Scientist: The target is the ribosomal silencing factor RsfS from Lentisphaerota: MTASDLITQDPEALAHRCVEVCLEHKAVDILLFDVREKSILADFYLVCSGTSMPHIRALASGIRSAMLEEGLRPRGQDGEPDSRWIVLDYGVLMVHILDPERRGFYGLEQLWDDRKIVYRSDSAES

The starting design is a minibinder of 92 residues: GFKYNEKEKELLKKFLKILKPYYDKLDDEEKKVAKKYLEKYVKNGNAGSEKEAFDAALKELGGDEEKVKEVGRKFLRLLARVQRELFDKLKQ

Here is the predicted structure of the unmutated complex.
């Protein structure tokens, strides 16, 4: 069994790998939700922010590259290169990369209560 | 039920106007699923649950769980696109 097979069969490991990529690319306000008990469409939702369109693009490209190294391509995607909101759909994991202004407007994290958060980045300096 | 104030009603009208051409391009099965999720997220606010929308869509598609999940995620991606376009129009 390859590492790719293990990650594909372990949605939580896949989700945390994406968190690592977000951290490597200095994403802002990373939130990972375990929605297995409340959502039927996916197991995990990852929400993070980039501070510019190039930053958001770099985050999306980084995640796609890391997933491709594991043999995974998105089942679906939305958002053009100059978009301030990109969605990557890996089935069991849905990733939202958007700027803070749209994040507040759309209110994605308000869909689930805080008890579902299994990772939260530190938005203040450590 | 959930009630929208006047500002929210205006935003909803703009949202639905942007959504309509994308919705019209969905095939028949996709529309069945999208309709159930649209009812949950737009007409009822947060009054219903995702499970209720999923179960209703599942019944419409003859028990095909994987199809409902795939189309449901496609529709959620579509909603994000519509919301992005709405935001851009409001900035003009």
């Amino acid at each position: 069994m390859t590492a790719s097979d293990l990650i594909t069969q372990d949605p939580e490991a896949l989700a945390h790998r994406c968190v690592e990529v977000c951290l490597e690319h200095k994403a802002v306000d990373i939130l990972l939700f375990d929605v297995r008990e409340k959502s039927i469409l996916a197991d995990f939702y990852l929400v993070c922010s980039g501070t510019s369109m190039p930053h958001i693009r770099a985050l999306a490209s980084g995640i796609r590259s890391a997933m491709l190294e594991e043999g995974l391509r998105p089942r679906g995607q939305d958002g053009e290169p100059d978009s301030r909101w990109i969605v990557l759909d890996y089935g069991v994991l849905m990733v939202h990369i958007l700027d803070p202004e749209r994040r507040g407007f759309y209110g994605l994290e308000q869909l689930w209560d805080d008890r579902k958060i299994v990772y939260r980045s530190d938005s203040a300096e450590s | 039920g959930f009630k929208y104030n006047e500002k929210e009603k205006e935003l909803l009208k703009k949202f639905l106007k942007i959504l309509k051409p994308y919705y019209d391009k969905l095939d028949d099965e996709e529309k069945k699923v999208a309709k159930k999720y649209l009812e949950k997220y737009v007409k009822n606010g947060n009054a219903g649950s995702e499970k209720e929308a999923f179960d209703a869509a599942l019944k419409e598609l003859g028990g095909d769980e994987e199809k409902v999940k795939e189309v449901g995620r496609k529709f959620l991606r579509l909603l994000a696109r519509v919301q992005r376009e709405l935001f851009d129009k409001l900035k003009q």

Where do they meet?

Colleague: The site runs from a target loop carrying S39, I40 and L41, across strands bearing D78, W85 and D89, to a helical patch of E101, R102, F105 and Y106. The binder's helices 2 and 3 meet the loop, while helix 4 lies along the rest. Every structure and outcome here is computed, and none is measured.

Scientist: What does D88E do, in the binder's helix 4?

Colleague: Predicted affinity is about the same, so we keep the starting design. D88 forms a salt bridge with the target's R102. Glutamate retains the charge on a longer arm, but the variant can't be placed reliably, so whether the bridge survives is unknown.

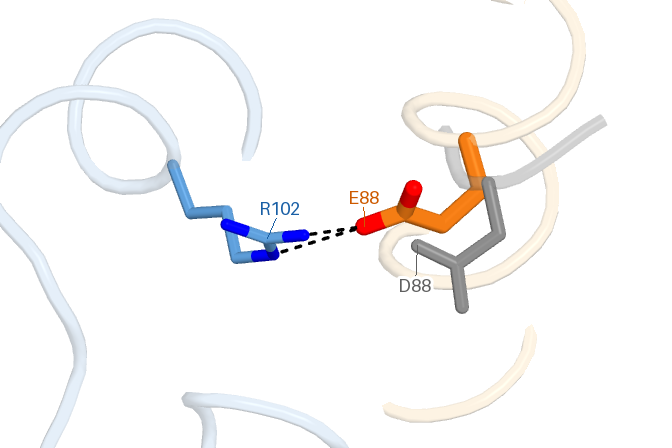
D88E beside the target's R102, with the old side chain in gray, the new one in orange and target residues in blue. These views use one predicted model apiece and draw its polar contacts as dashes; the discussion ignores those that don't recur across predictions.

Scientist: And A80R together with R84Y, on the same helix?

Colleague: The pair is predicted to impair binding. A80 rests against the target's W85. The binder's R84 also touches W85, hydrogen bonds to its backbone and pairs with the target's D78. Tyrosine can't supply that charge, and arginine asks for much more room than alanine. The new pose is uncertain, and neither mutation can be blamed separately.

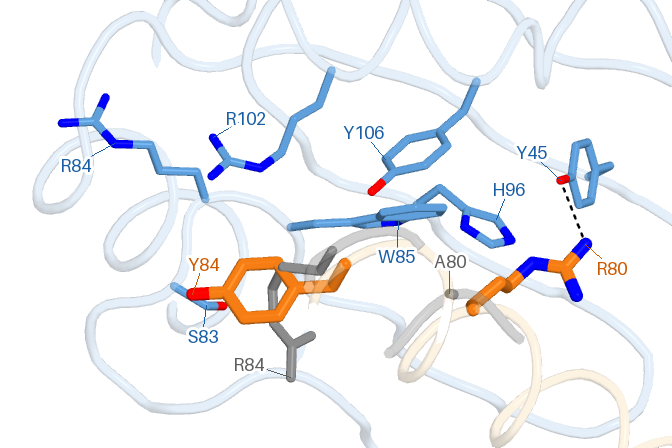
A80R and R84Y with target residues including Y45, W85, H96 and Y106.

Scientist: How does F54I fare, in helix 3?

Colleague: It comes out behind in the prediction. F54 lies against the target's I40. Isoleucine is hydrophobic too, but shorter and branched near the backbone, so it may fill that space less well. No dependable pose is available to check this.

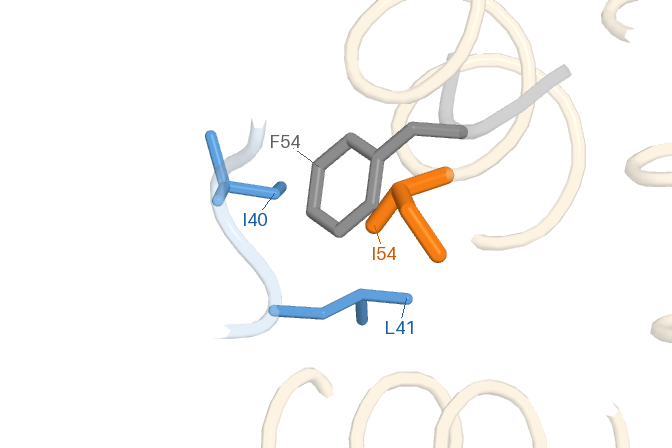
F54I near the target's I40 and L41.

Scientist: What about A80K?

Colleague: That is a predicted loss. A small nonpolar side chain beside the target's W85 becomes a long, charged one. Its placement is unresolved, but I suspect a positive charge is poorly accommodated against this aromatic surface.

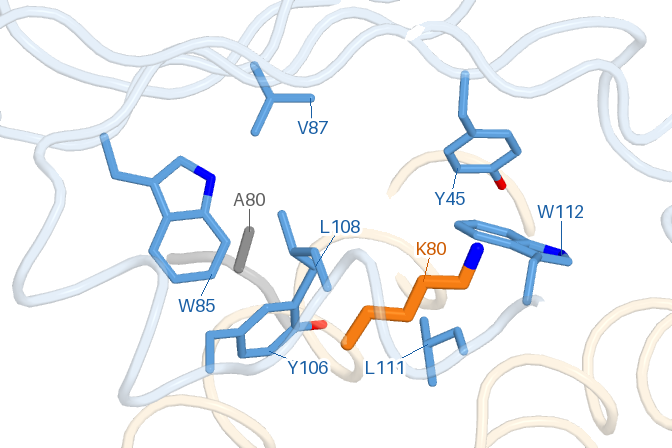
A80K laid onto the earlier design's pose, with target residues including Y45, W85, V87 and Y106.

Scientist: What happens with F87V, further along helix 4?

Colleague: It is predicted to diminish binding. F87 nestles against the target's E101, R102 and F105. A broad ring can cover both an aromatic neighbour and the nonpolar stems of charged residues. Valine probably lacks the reach, although the model can't settle how this variant sits.

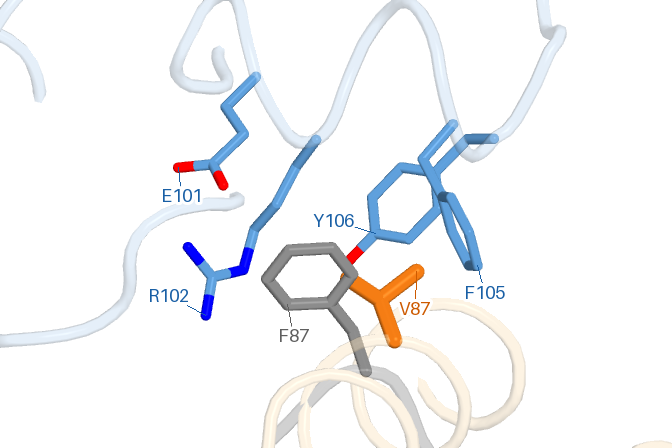
F87V facing the target's E101, R102, F105 and Y106.

Scientist: And L76Q, also in helix 4?

Colleague: It is predicted to improve binding, and it becomes the best design so far. L76 touches the target's L41. Glutamine keeps that contact and adds a hydrogen bond to the target's Y45. The position seems to suit a side chain with a nonpolar stem and a polar tip.

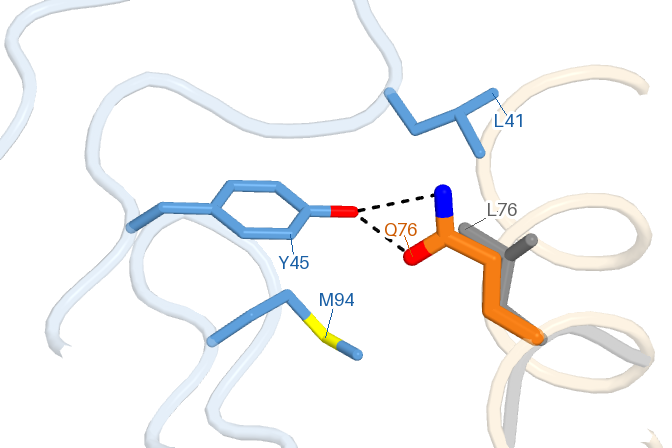
L76Q with the target's L41, Y45 and M94.

Scientist: With Q76 in place, what does A80R do alone?

Colleague: Predicted affinity is far lower. Alanine's contact with the target's W85 gives way to an arrangement the model can't pin down. Arginine is thus unfavorable even with the binder's R84 intact. As with lysine, a long, positive side chain seems a poor match here.

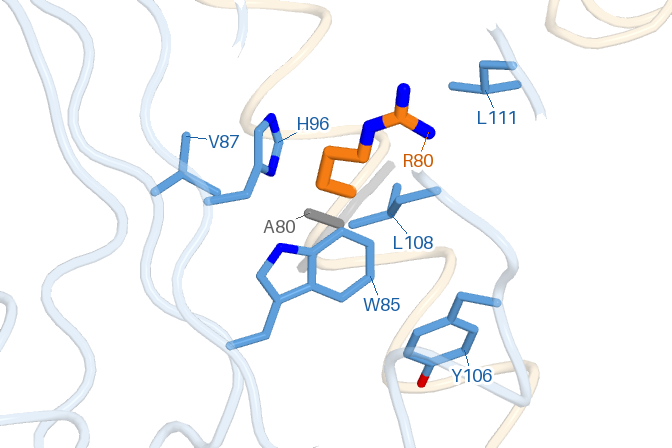
A80R among target residues including W85, V87, H96 and Y106.

Scientist: And F54I on this background?

Colleague: It comes out far behind in the prediction, with no reliable pose. In the best design so far, F54 only grazes the target's L41, so direct contacts don't explain so large an effect. The ring might help hold the binder's own helices in position, but that is conjecture.

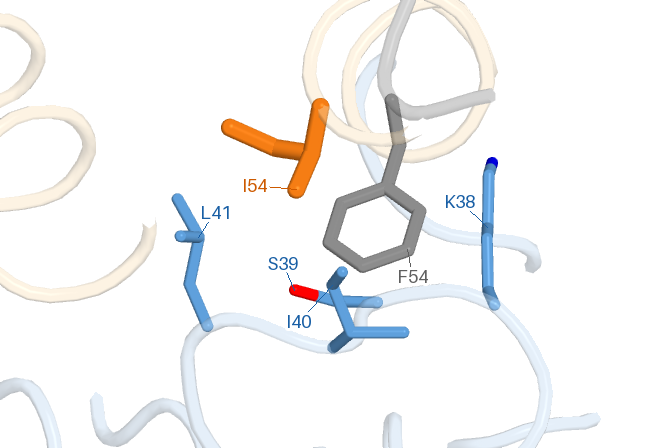
F54I beside the target's K38, S39, I40 and L41.

Scientist: What about Y37F with K40A, both in the binder's helix 2?

Colleague: Together they give a predicted gain, and both are carried forward. F37 touches the target's L41 just as tyrosine does, without the hydroxyl, which may suit a nonpolar partner. The binder's position 40 has no lasting target contact as lysine or alanine, though alanine generally favors a helix. Elsewhere, the binder's R84 picks up contact with the target's W85. We can't divide the credit between the mutations.

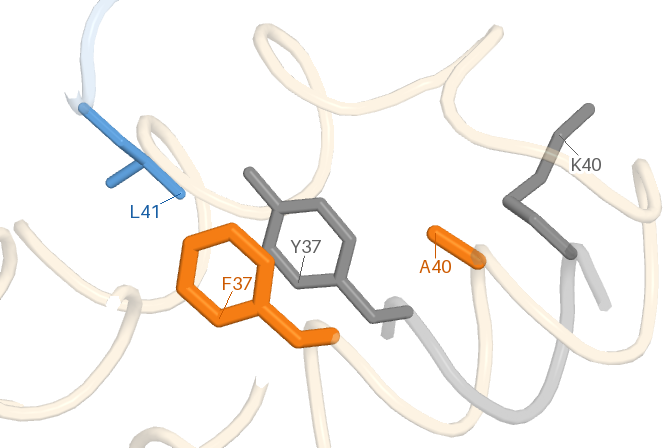
Y37F and K40A, with the target's L41.

Scientist: How does F87N compare with that design?

Colleague: It is predicted to impair binding severely. Here F87 touches the target's E101, R102, F105 and Y106. Asparagine is small and polar, and the variant's pose is uncertain. Since nonpolar valine also falls short, I infer that this patch needs a large surface such as the ring provides.

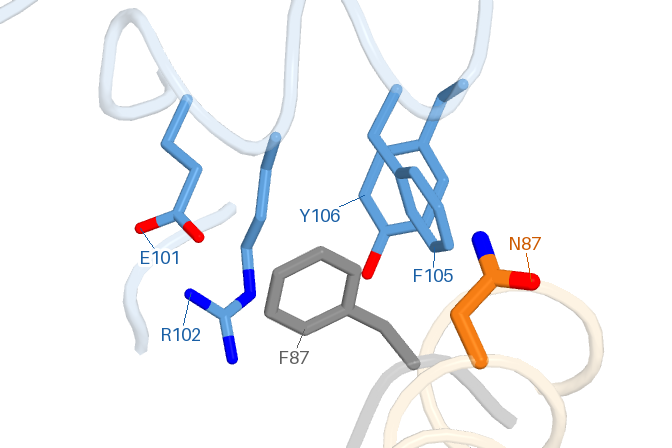
F87N opposite the target's E101, R102, F105 and Y106.

Scientist: And F54L in helix 3 with R81H in helix 4?

Colleague: Predicted affinity is lower. L54 touches the target's S39, whereas F54 touches I40. R81 forms salt bridges with the target's D78 and E80, while histidine, shorter and usually neutral, only touches and hydrogen bonds to D78.

Other contacts shift too. The binder's E50 and K51 lose their hold on the target's I40, and the binder's R84 loses side-chain packing with the target's W85. New contacts from the binder's Q76 and R84, to the target's Y45 and S83 respectively, apparently don't compensate. Either mutation, or both, could be responsible.

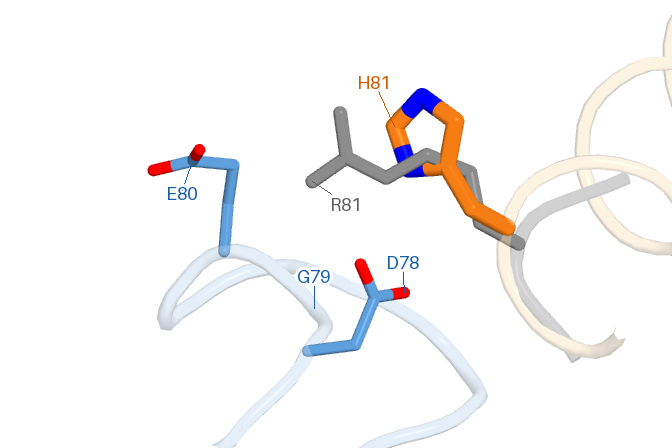
R81H beside the target's D78, G79 and E80.

Scientist: What does Q83K do, in helix 4?

Colleague: It is predicted to boost binding greatly, making this the best design so far. Lysine, like glutamine, lies against the target's W85 and Y106, and a backbone hydrogen bond with Y106 remains. The only other difference is that the binder's E50 stops packing against the target's S39, so the contacts don't explain the gain. Lysine's long stem and positive tip may suit these aromatic rings, or the acidic target generally.

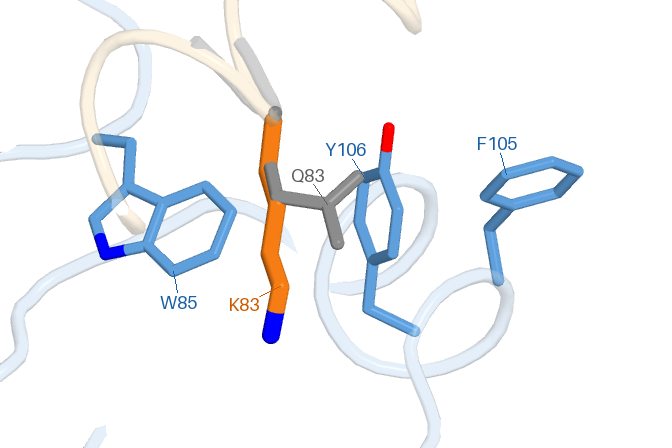
Q83K with the target's W85, F105 and Y106.

Scientist: Keeping K83, what about R73E, earlier in that helix?

Colleague: That is a large predicted loss. R73 forms a salt bridge with the target's D89, hydrogen bonds to the backbone of L41 and nestles among L41, D89, G91 and M94. Glutamate might relieve repulsion from the target's nearby R75, but it would face D89 with a like charge and couldn't donate that hydrogen bond. This is inference, since the variant has no trustworthy pose.

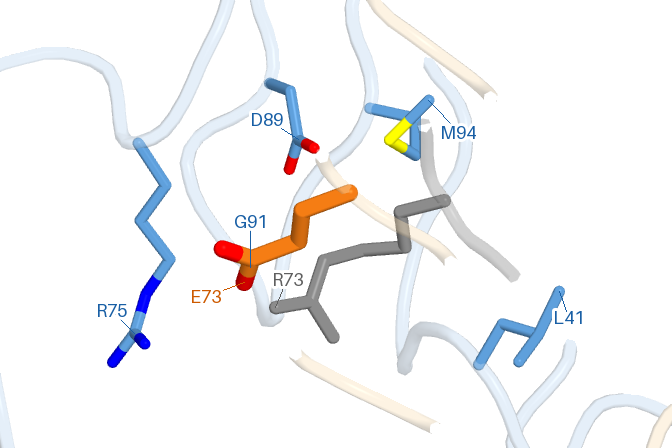
R73E laid onto the earlier design's pose, with the target's L41, R75, D89, G91 and M94.

Scientist: And R77K, a turn further on?

Colleague: The variant comes out behind in the prediction. Both side chains touch the target's G76, Q77 and V87 and form a salt bridge with D89, and lysine also presses against D89. No lost contact accounts for the result. Arginine's flat, broad tip may simply fit this surface better.

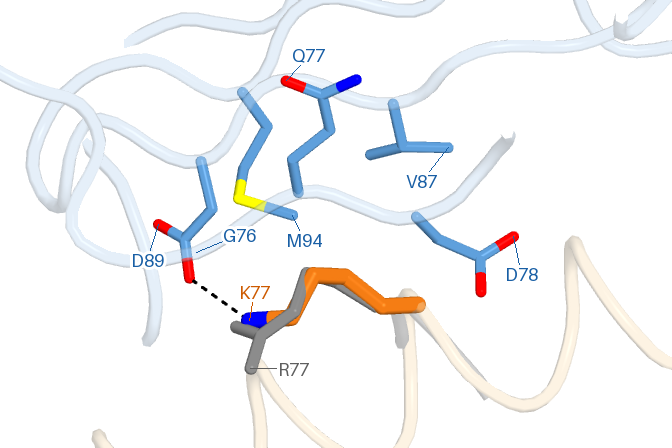
R77K with target residues including G76, Q77, V87 and D89.

Scientist: What happens with A80Y?

Colleague: Predicted affinity is essentially unchanged, so alanine stays. Tyrosine keeps the contact with the target's W85 and also reaches H96, without a net benefit. The position can evidently hold a large side chain, which suggests that the trouble with lysine and arginine lies in their charge or flexibility rather than size alone.

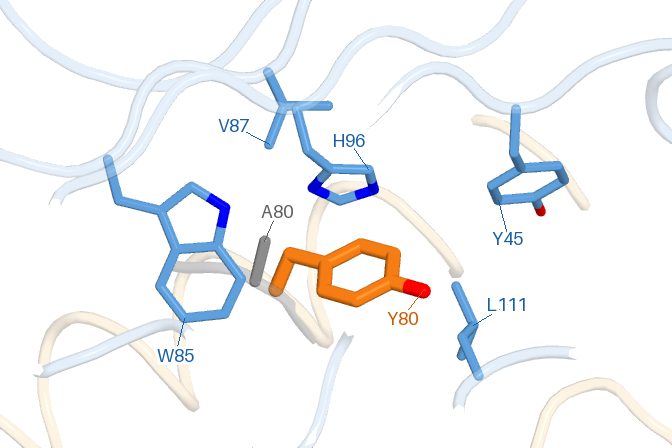
A80Y among target residues including Y45, W85, V87 and H96.

Scientist: And R81Q?

Colleague: It is predicted to diminish binding. R81 touches the target's D78 and forms a salt bridge with it, whereas glutamine makes no persistent target contact. The binder's Q76 gains contact with the target's Y45, and F87 gains a backbone hydrogen bond with the target's Y106, but these apparently fall short. Taken with the histidine variant, this suggests that position 81 needs a positive charge.

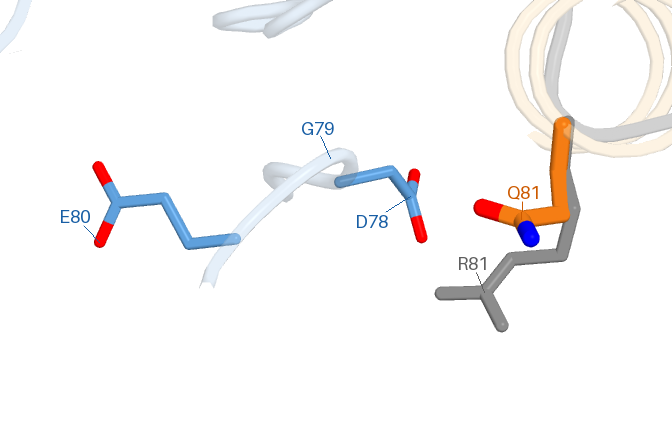
R81Q near the target's D78, G79 and E80.

Scientist: Which design is best overall?

Colleague: The one carrying Y37F, K40A, L76Q and Q83K. It comes out far ahead of the start in the prediction, and its interface is modelled with confidence. Its sequence is: GFKYNEKEKELLKKFLKILKPYYDKLDDEEKKVAKKFLEAYVKNGNAGSEKEAFDAALKELGGDEEKVKEVGRKFQRLLARVKRELFDKLKQ

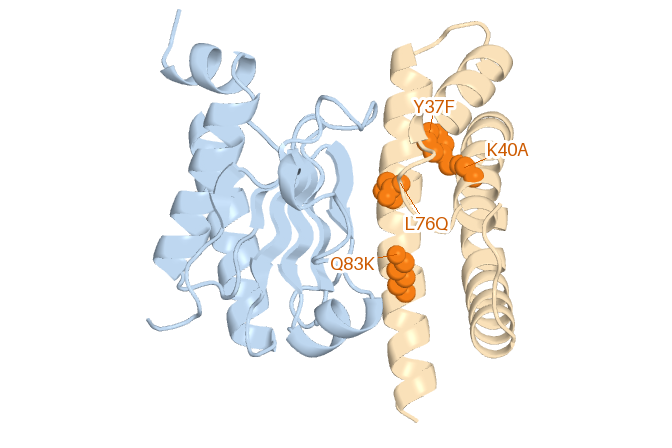
The whole final complex, with the target in pale blue, the binder in pale orange and side chains that differ from the start as orange spheres.

Scientist: So what does this target want from a binder?

Colleague: The predictions favor a helix that presents positive charges to the target's acidic strand residues: arginine at binder positions 73 and 77 for D89, and at 81 and 84 for D78. They also favor lysine at 83 against the target's W85 and Y106, and phenylalanine at 87 against the helical patch. Around these, the binder's E66, D88 and K91 pair with the target's R75, R102 and E101 respectively, and L90 touches the target's F105.

At the target's loop, the favored design has phenylalanine at 37 and 54, meeting L41 and I40, with hydrogen bonds from the binder's E50. The support for F37 comes only jointly with A40. Glutamine is preferred to leucine at 76, though its hydrogen bond to the target's Y45 doesn't persist in the final model.

Position 80 accepts alanine or tyrosine, but the predictions argue against lysine or arginine there. They also disfavor shrinking the rings at 54 and 87, reversing the charge at 73, removing it at 81, and even exchanging arginine for lysine at 77.